# A nanobody against an Oceanobacillus GRAM domain protein

The target was a GRAM domain-containing protein from Oceanobacillus.

Target sequence: MSEHIIKKGKANLWKGYEAAGGTLFLSETELTHRPHAVNIQSGVISIGLDEIEQVEATANKLLFIPIPNGLTVTLRNGERYQFVVFGRRKWIDEIEYTIKNFV

Starting nanobody, numbered sequentially along the chain: EVQLQASGGGFVQPGGSLRLSCAASGATSGLNVIGWFRQAPGKEREFVSAITMDSRERHYYADSVKGRFTISRDNSKNTVYLQMNSLRAEDTATYYCAWYSIDSGGFVELYWGQGTQVTVSS

This is the structural model for those sequences.
């Protein structure tokens, strides 16, 4: 049975100074970033929704340059995943709703 | 398609100087930032310096290199330079240039050049 995808959209995933372009997918159980590039330094990243402590809009910066549309996912173990998405309020609302109703 | 060619590495004694160059080709839109990173064996890649390519021209430096390194650009050659003075053994690393192309939505295309070796030793 294939997993039901609630929302998907273009997303950068940041690791320090490195950004991976790709697609962010929300299902009932996971938030997954799949990079577009074949030779990307990071692969597919999947976050169980049950691991998420907080999702919040953030003022991301590259050095001192503001990067708009930041969305940060903080896990219960303290790990943080920094994304850039289109429509971050809708993304936050959908992730929080999914956690509340399916996790 | 963006391509980056880094050059200028070499061997130098402590206290010496080197000048790195990063020649960029290709067309991008949006805000462009070109920077230098370095990686010593067994260590994580770390930020060194960056410069914005727009008319405001902002310069950024890691604390470990402030006052010793100067980043500059020559837009007629589409080239960024890193002047490294007062070099120390801990500056020994492979140096990489990187190009960030940032659109109005905050989405980034990131391009890396091949590394150039800097070795500071007696």
């Amino acid at each position: 049975m294939s997993e039901h995808i609630i929302k998907k959209g273009k997303a950068n995933l940041w690791k320090g100074y490195e950004a991976a372009g790709g697609t962010l997918f929300l299902s009932e159980t996971e938030l997954t970033h799949r990079p577009h590039a074949v030779n990307i330094q990071s692969g597919v990243i999947s976050i169980g929704l049950d691991e998420i402590e907080q999702v919040e809009a953030t003022a991301n910066k590259l050095l001192f340059i503001p990067i708009p549309n930041g969305l940060t996912v903080t896990l219960r173990n303290g790990e943080r995943y920094q994304f850039v998405v289109f429509g971050r309020r809708k993304w936050i609302d959908e992730i929080e709703y999914t956690i509340k109703n399916f996790v | 398609e963006v391509q980056l060619q880094a050059s200028g590495g070499g061997f130098v004694q402590p206290g010496g100087s080197l000048r790195l160059s990063c020649a960029a080709s290709g067309a991008t839109s949006g805000l462009n930032v070109i920077g230098w990173f370095r990686q010593a064996p067994g260590k994580e890649r770390e930020f060194v310096s960056a410069i914005t390519m727009d008319s405001r021209e902002r310069h950024y430096y890691a604390d470990s290199v402030k006052g010793r390194f100067t980043i500059s650009r020559d837009n007629s050659k589409n080239t960024v330079y890193l002047q490294m003075n007062s070099l120390r053994a801990e500056d020994t690393a492979t140096y990489y240039c990187a190009w960030y192309s940032i659109d109005s939505g905050g989405f980034v295309e990131l391009y890396w050049g091949q590394g150039t070796q800097v070795t500071v030793s007696s």

All structures and outcomes here are model predictions, and none has been checked by experiment.

## The middle of CDR3

The first step, Ser104Pro, appeared in the model to leave the binder no better or worse at binding the target. Serine at this CDR3 position only grazed the target's Pro68, and proline did the same, so there may have been little to gain or lose. Elsewhere, the binder's Tyr60 lost contact with target Ile65. The starting design remained the parent, the design on which the next step was built.

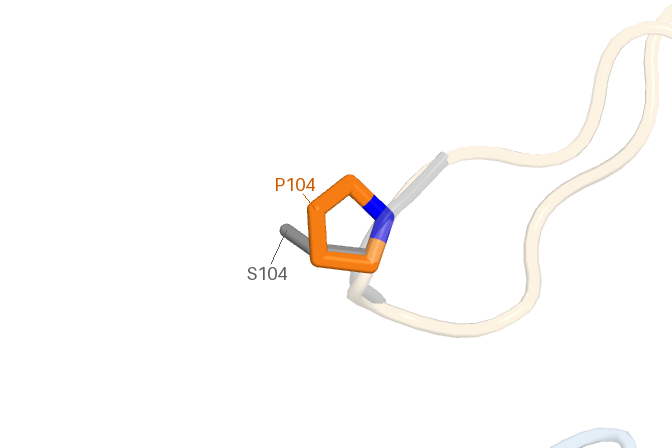
Ser104Pro in the close-up colours of gray for the old side chain, orange for the new and blue for target residues, though none is near enough to be drawn here. Dashes in these pictures mark polar contacts in a single prediction; the text follows the consensus of the predictions, so the two can differ.

After Val33Thr/Gly105Ser, predicted binding deteriorated. In CDR1, threonine lay against the target's Ile65 as valine had. In CDR3, Ser105 reached target Phe86 but lacked the backbone hydrogen bond that glycine had made to target Asn69. Either that loss or a polar hydroxyl beside the greasy Ile65 could have been responsible. Neither replacement was kept.

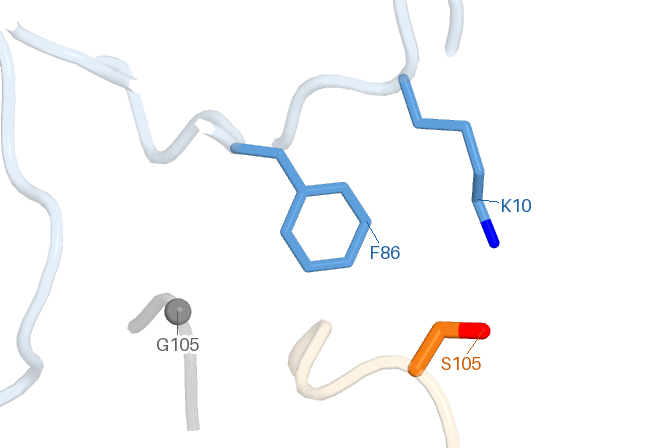
Gly105Ser with target Lys10 and Phe86, the old binder laid onto the new pose.

With Phe107Pro/Val108Leu, predicted binding weakened sharply, and the model could no longer place the binder reliably. The parent's Phe107 had rested on target Lys10, Ala11, Val84, Val85 and Phe86. Its Val108 had sat against target Trp14 and Ala19, with a backbone hydrogen bond to Asn12. Proline removes the aromatic ring and constrains the backbone, while leucine needs more room than valine, so either could have unseated the loop. The pair was discarded.

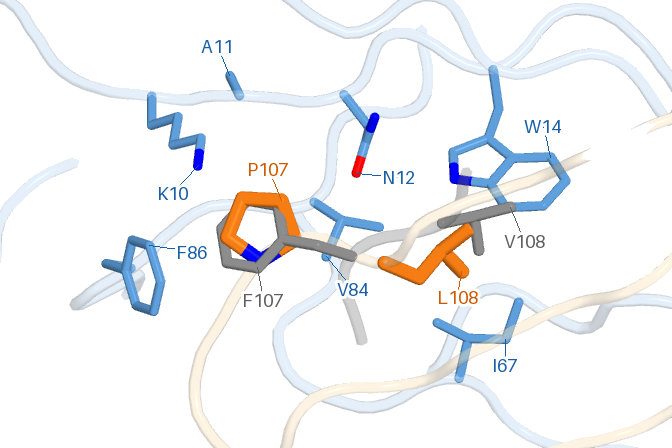
Phe107Pro/Val108Leu with target residues including Lys10, Asn12, Trp14, Val84 and Phe86.

Predicted binding strength for Gly105Asp/Phe107Tyr was higher than for the parent. Asp105 preserved the backbone bond to target Asn69 and added contact with Phe86. Tyr107 stayed on target Lys10 and Ala11 but traded the stretch from Val84 to Phe86 for Asn12 and Gly21, and hydrogen-bonded to the backbone of Gly22. Tyrosine plausibly suits this site because it combines a flat ring with a hydrogen-bonding tip.

The binder's Glu109 also gained a hydrogen bond to target His36, while its Tyr60 left Ile65. Credit could not be divided between the two replacements, and both went into the new parent.

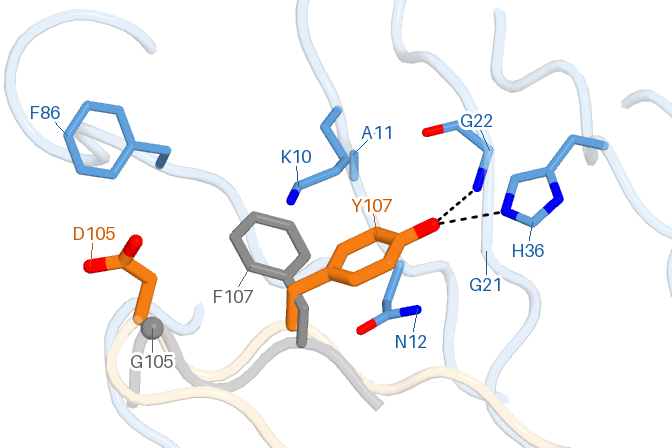
Gly105Asp/Phe107Tyr with target Lys10, Ala11, Asn12, Gly21, Gly22, His36 and Phe86.

## Positions 105 to 108 and nearby CDR1

The calculations indicated that Asp105Asn/Tyr107Asp strongly disfavored complex formation. No dependable binding mode emerged. Asparagine is close to aspartate in shape, so the likelier culprit was position 107, where a short, charged group replaced the ring covering target Lys10, Ala11, Asn12 and Gly21. The parent was retained.

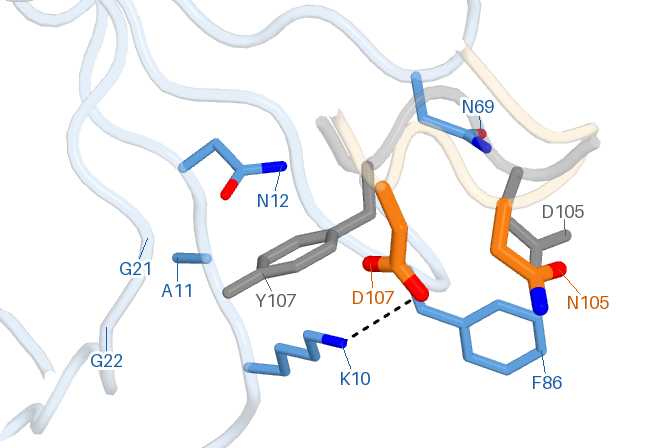
Asp105Asn/Tyr107Asp with target residues including Lys10, Asn12, Gly22, Asn69 and Phe86.

In the model, Val108Asn alone left the binder far worse at binding, with no well-defined place on the target. Asparagine could in principle make the same backbone bond to target Asn12, which points to the side chain. Its polar amide was probably a poor substitute for valine against the nonpolar surfaces of target Trp14 and Ala19. Valine stayed.

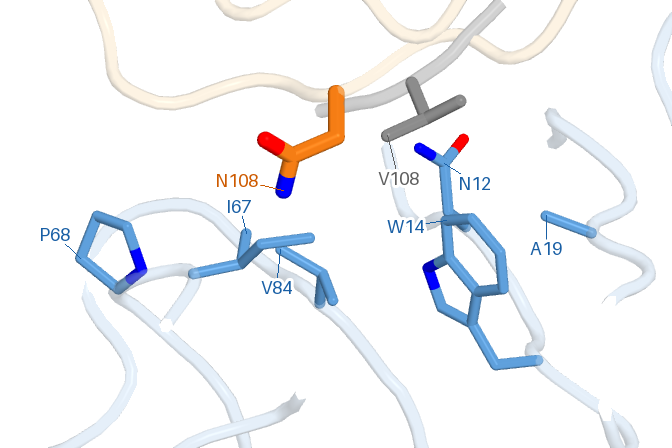
Val108Asn with target residues including Asn12, Trp14, Ala19 and Ile67.

Computed binding after Leu31Pro/Asp105Leu deteriorated. In CDR1, Leu31 had leaned on target Ile65, whereas proline found no consistent partner. Leu105 maintained aspartate's contacts with target Asn69 and Phe86. The binder's Tyr107 shifted, however, leaving target Asn12, Gly21 and Gly22 to touch Val84 and hydrogen-bond to the backbones of Lys10 and Phe86. The cost may have come from the lost CDR1 contact or the displaced ring, and the pair was dropped.

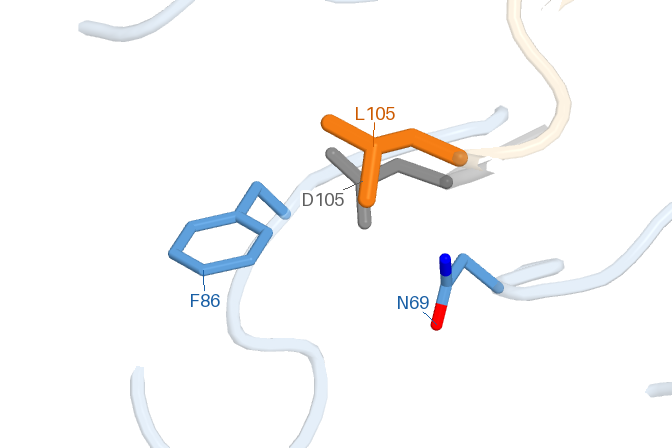
Asp105Leu with target Asn69 and Phe86.

With Leu31Ile/Gly106Thr, predicted binding weakened greatly, and the binder's position became uncertain. Isoleucine keeps the hydrophobic character that Leu31 offered target Ile65. Gly106, though, had lain just within reach of target Asn12, Ile67, Pro68 and Val84. A branched side chain might crowd that space or prevent a backbone turn that glycine allows, although the paired change could not establish this. The parent stood.

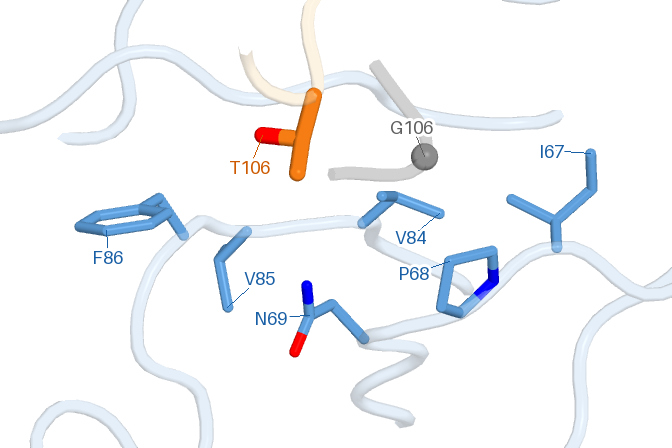
Gly106Thr with target residues including Ile67, Pro68, Val84 and Phe86, the variant laid onto the earlier design's pose.

Modelled binding strength for Tyr107Asn/Val108Asn was far lower than for the parent, and no trustworthy complex formed. Small amides replaced both the ring beside target Lys10 and Ala11 and the valine against target Trp14 and Ala19. Val108Asn had been very damaging alone, so this step said little about position 107. Neither replacement went forward.

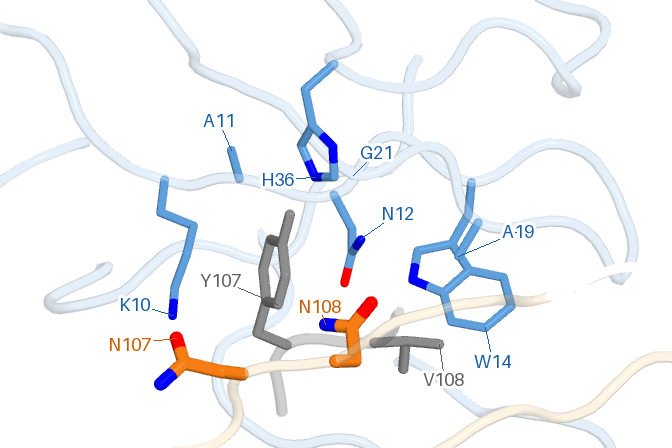
Tyr107Asn/Val108Asn with target residues including Lys10, Asn12, Trp14 and Ala19, the variant laid onto the earlier design's pose.

## Contacts around target Glu18 and Ile65

The calculations indicated that Leu110Met favored complex formation. Leucine, late in CDR3, had touched only target Glu18, while methionine reached Ala19 as well. Its longer, unbranched chain may have followed that surface more closely. Farther away, the binder's Glu44 gained a salt bridge to target Lys15 and its Arg58 met target Phe64, while its Phe47 left target Leu63. These shifts may also have mattered. The variant became the parent.

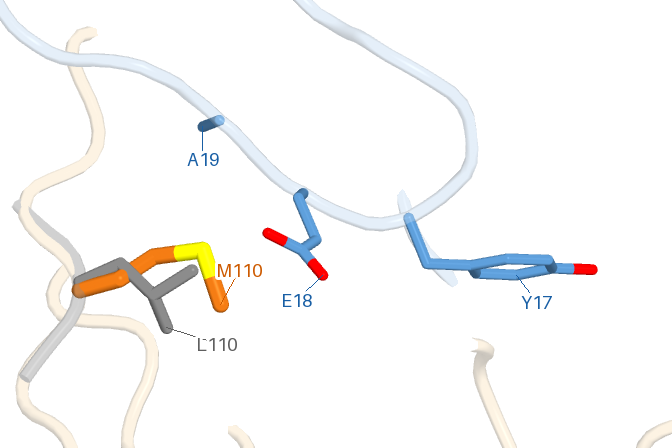
Leu110Met with target Tyr17, Glu18 and Ala19.

Leu31Phe appeared to leave the modelled binder about as good at binding as before. Phenylalanine took over leucine's contact with target Ile65, suggesting that either hydrophobic side chain would serve. The binder's Phe47 regained target Leu63, and its Arg58 lost target Phe64. Leu31 was retained.

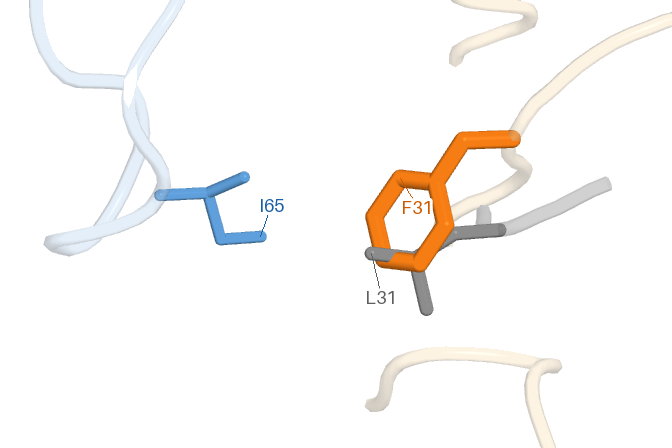
Leu31Phe with target Ile65.

## Along the second half of CDR3

Predicted binding after Gly106Asp/Tyr107Thr deteriorated severely, leaving no reliable docked arrangement. Aspartate put a charge where glycine had skimmed target Ile67, Pro68 and Val84. Threonine was presumably too short to span Lys10 to Gly22 on the target as tyrosine had. Either could explain the result, and both were set aside.

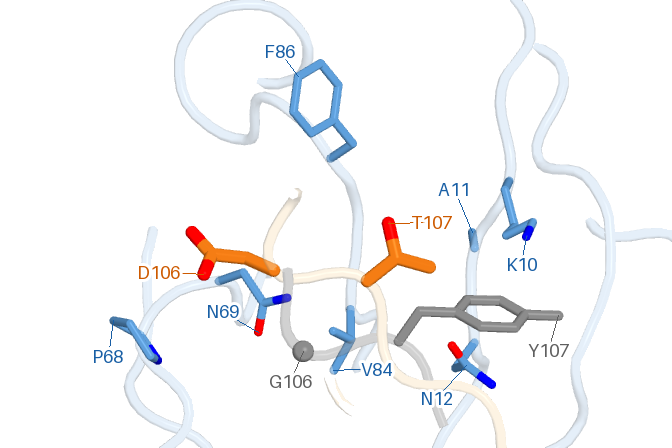
Gly106Asp/Tyr107Thr with target residues including Lys10, Asn12, Pro68, Val84 and Phe86.

With Tyr107Asn alone, computed binding fell steeply. Asparagine merely brushed target Asn12 and Val84, giving up tyrosine's close fit against Lys10, Ala11 and Gly21 and its bond to Gly22. The salt bridge from binder Glu44 to target Lys15 also disappeared. An ability to hydrogen-bond apparently could not make up for the ring's area and reach. Tyrosine stayed.

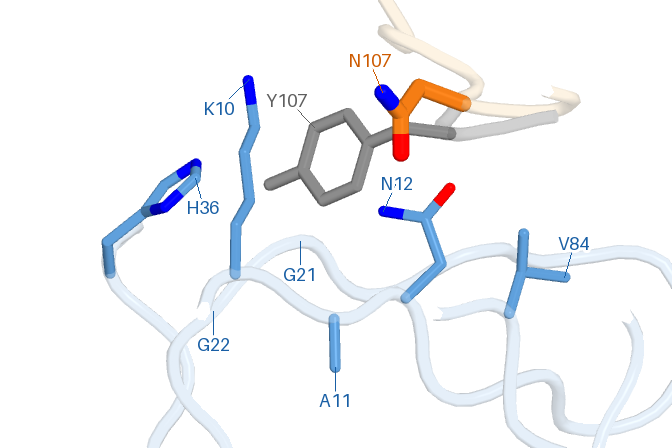
Tyr107Asn with target residues including Lys10, Ala11, Asn12, Gly22 and Val84.

Predicted binding strength for Asp105Glu/Met110Trp was far below the parent's. Glu105 preserved aspartate's contacts and added another hydrogen bond to target Asn69. Trp110 stayed on target Glu18 and made a backbone hydrogen bond to Asn39, but lost Ala19.

The binder's Phe37, Glu44 and Arg58 also parted from target Glu18, Lys15 and Phe64 respectively, although its Phe47 recovered Leu63. The bulky tryptophan may have disturbed the fit, but it was never tried alone. Despite its added hydrogen bonds, the pair was not kept.

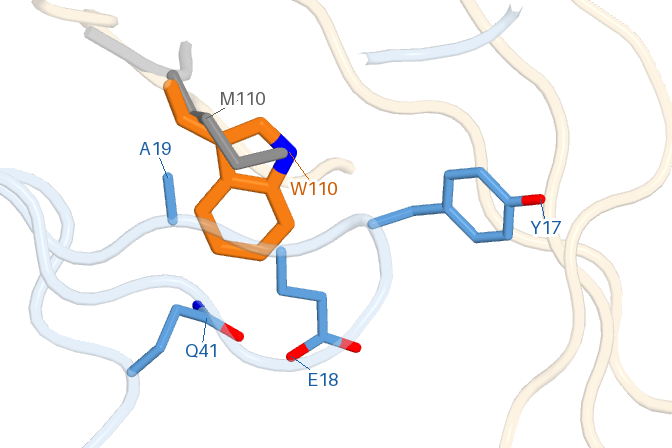
Met110Trp with target Tyr17, Glu18, Ala19 and Gln41.

## The supporting loops and position 107

The calculations indicated that Ile34Met/Ser104Pro favored complex formation. The contacts did not explain why: neither residue at CDR1 position 34 consistently touched the target, and Pro104 only skirted target Pro68, as serine had. Altered packing inside the nanobody or a stiffer CDR3 might have helped. Ser104Pro alone had been neutral, but in an earlier parent, so the gain could not be assigned to Ile34Met. Both were carried forward.

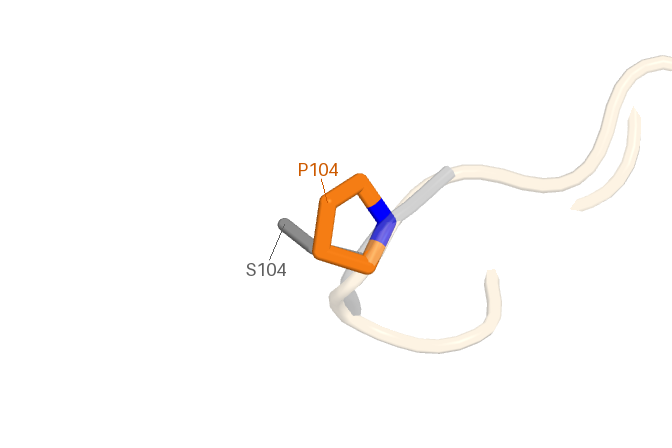
Ser104Pro, with no target residue close enough to be drawn.

In the model, Tyr107Ser left the binder worse at binding. Serine had only glancing contact with target Asn12 and Val84 in place of tyrosine's broad footprint and bond to Gly22, and the binder's Asp105 lost target Phe86. New contacts from binder Val33 to target Leu62 and from binder Arg45 to target Gln41 apparently did not compensate. The drop was milder than with asparagine, though the parents differed. Tyr107 was kept.

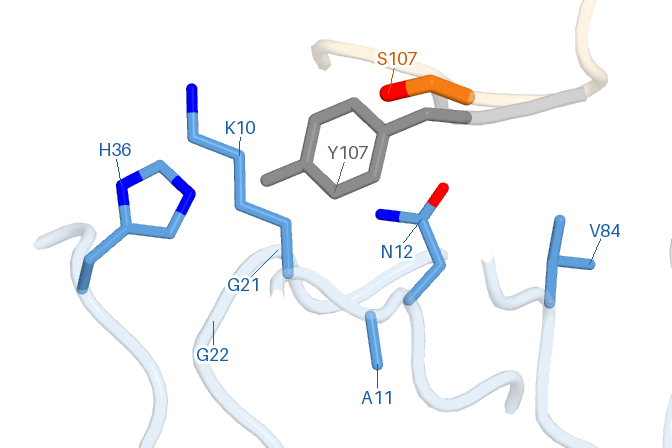
Tyr107Ser with target residues including Lys10, Ala11, Asn12, Gly22 and Val84.

## The whole interface

The best design carried Ile34Met/Ser104Pro/Gly105Asp/Phe107Tyr/Leu110Met. It was predicted to bind far better than the starting nanobody, with a confidently modelled interface.

Final sequence: EVQLQASGGGFVQPGGSLRLSCAASGATSGLNVMGWFRQAPGKEREFVSAITMDSRERHYYADSVKGRFTISRDNSKNTVYLQMNSLRAEDTATYYCAWYSIDPDGYVEMYWGQGTQVTVSS

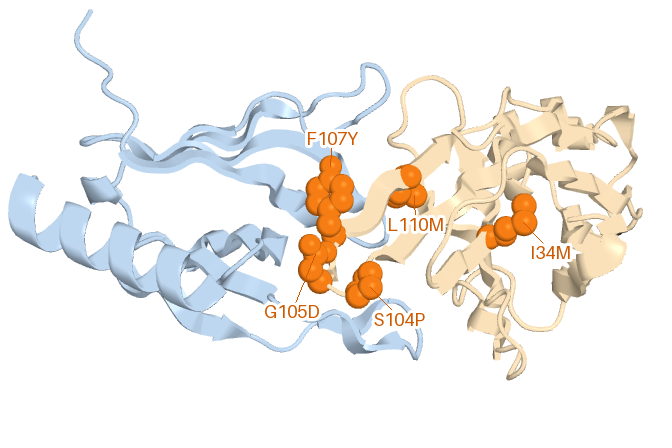
The final complex, with the target pale blue, the binder pale orange and the side chains that differ from the start as orange spheres.

The predictions favor an interface built around CDR3. They call for an aromatic ring at binder position 107, with tyrosine covering target Lys10 to Asn12 and reaching the Gly22 backbone. Position 108 suits a compact hydrophobic valine against target Trp14 and Ala19, and position 110 a flexible methionine over Glu18 and Ala19. Asp105 offers a backbone bond to target Asn69 and contact with Phe86, though its own contribution was never isolated. Leucine or phenylalanine serves at position 31, beside target Ile65.

Unvaried binder residues supply much of the remaining modelled interface. Tyr100 and Ile102 meet the target's hydrophobic Trp14, Leu62, Ile65 and Ile67. In the framework, Phe37 and Phe47 lie against target Tyr17, while Glu44 and Arg45 form salt bridges with target Lys15 and Glu18.

The predictions argue most clearly against small polar side chains at binder position 107 and asparagine at 108. Replacing Gly106, or putting proline at 31 or tryptophan at 110, also looks risky, although those changes were seen only in pairs.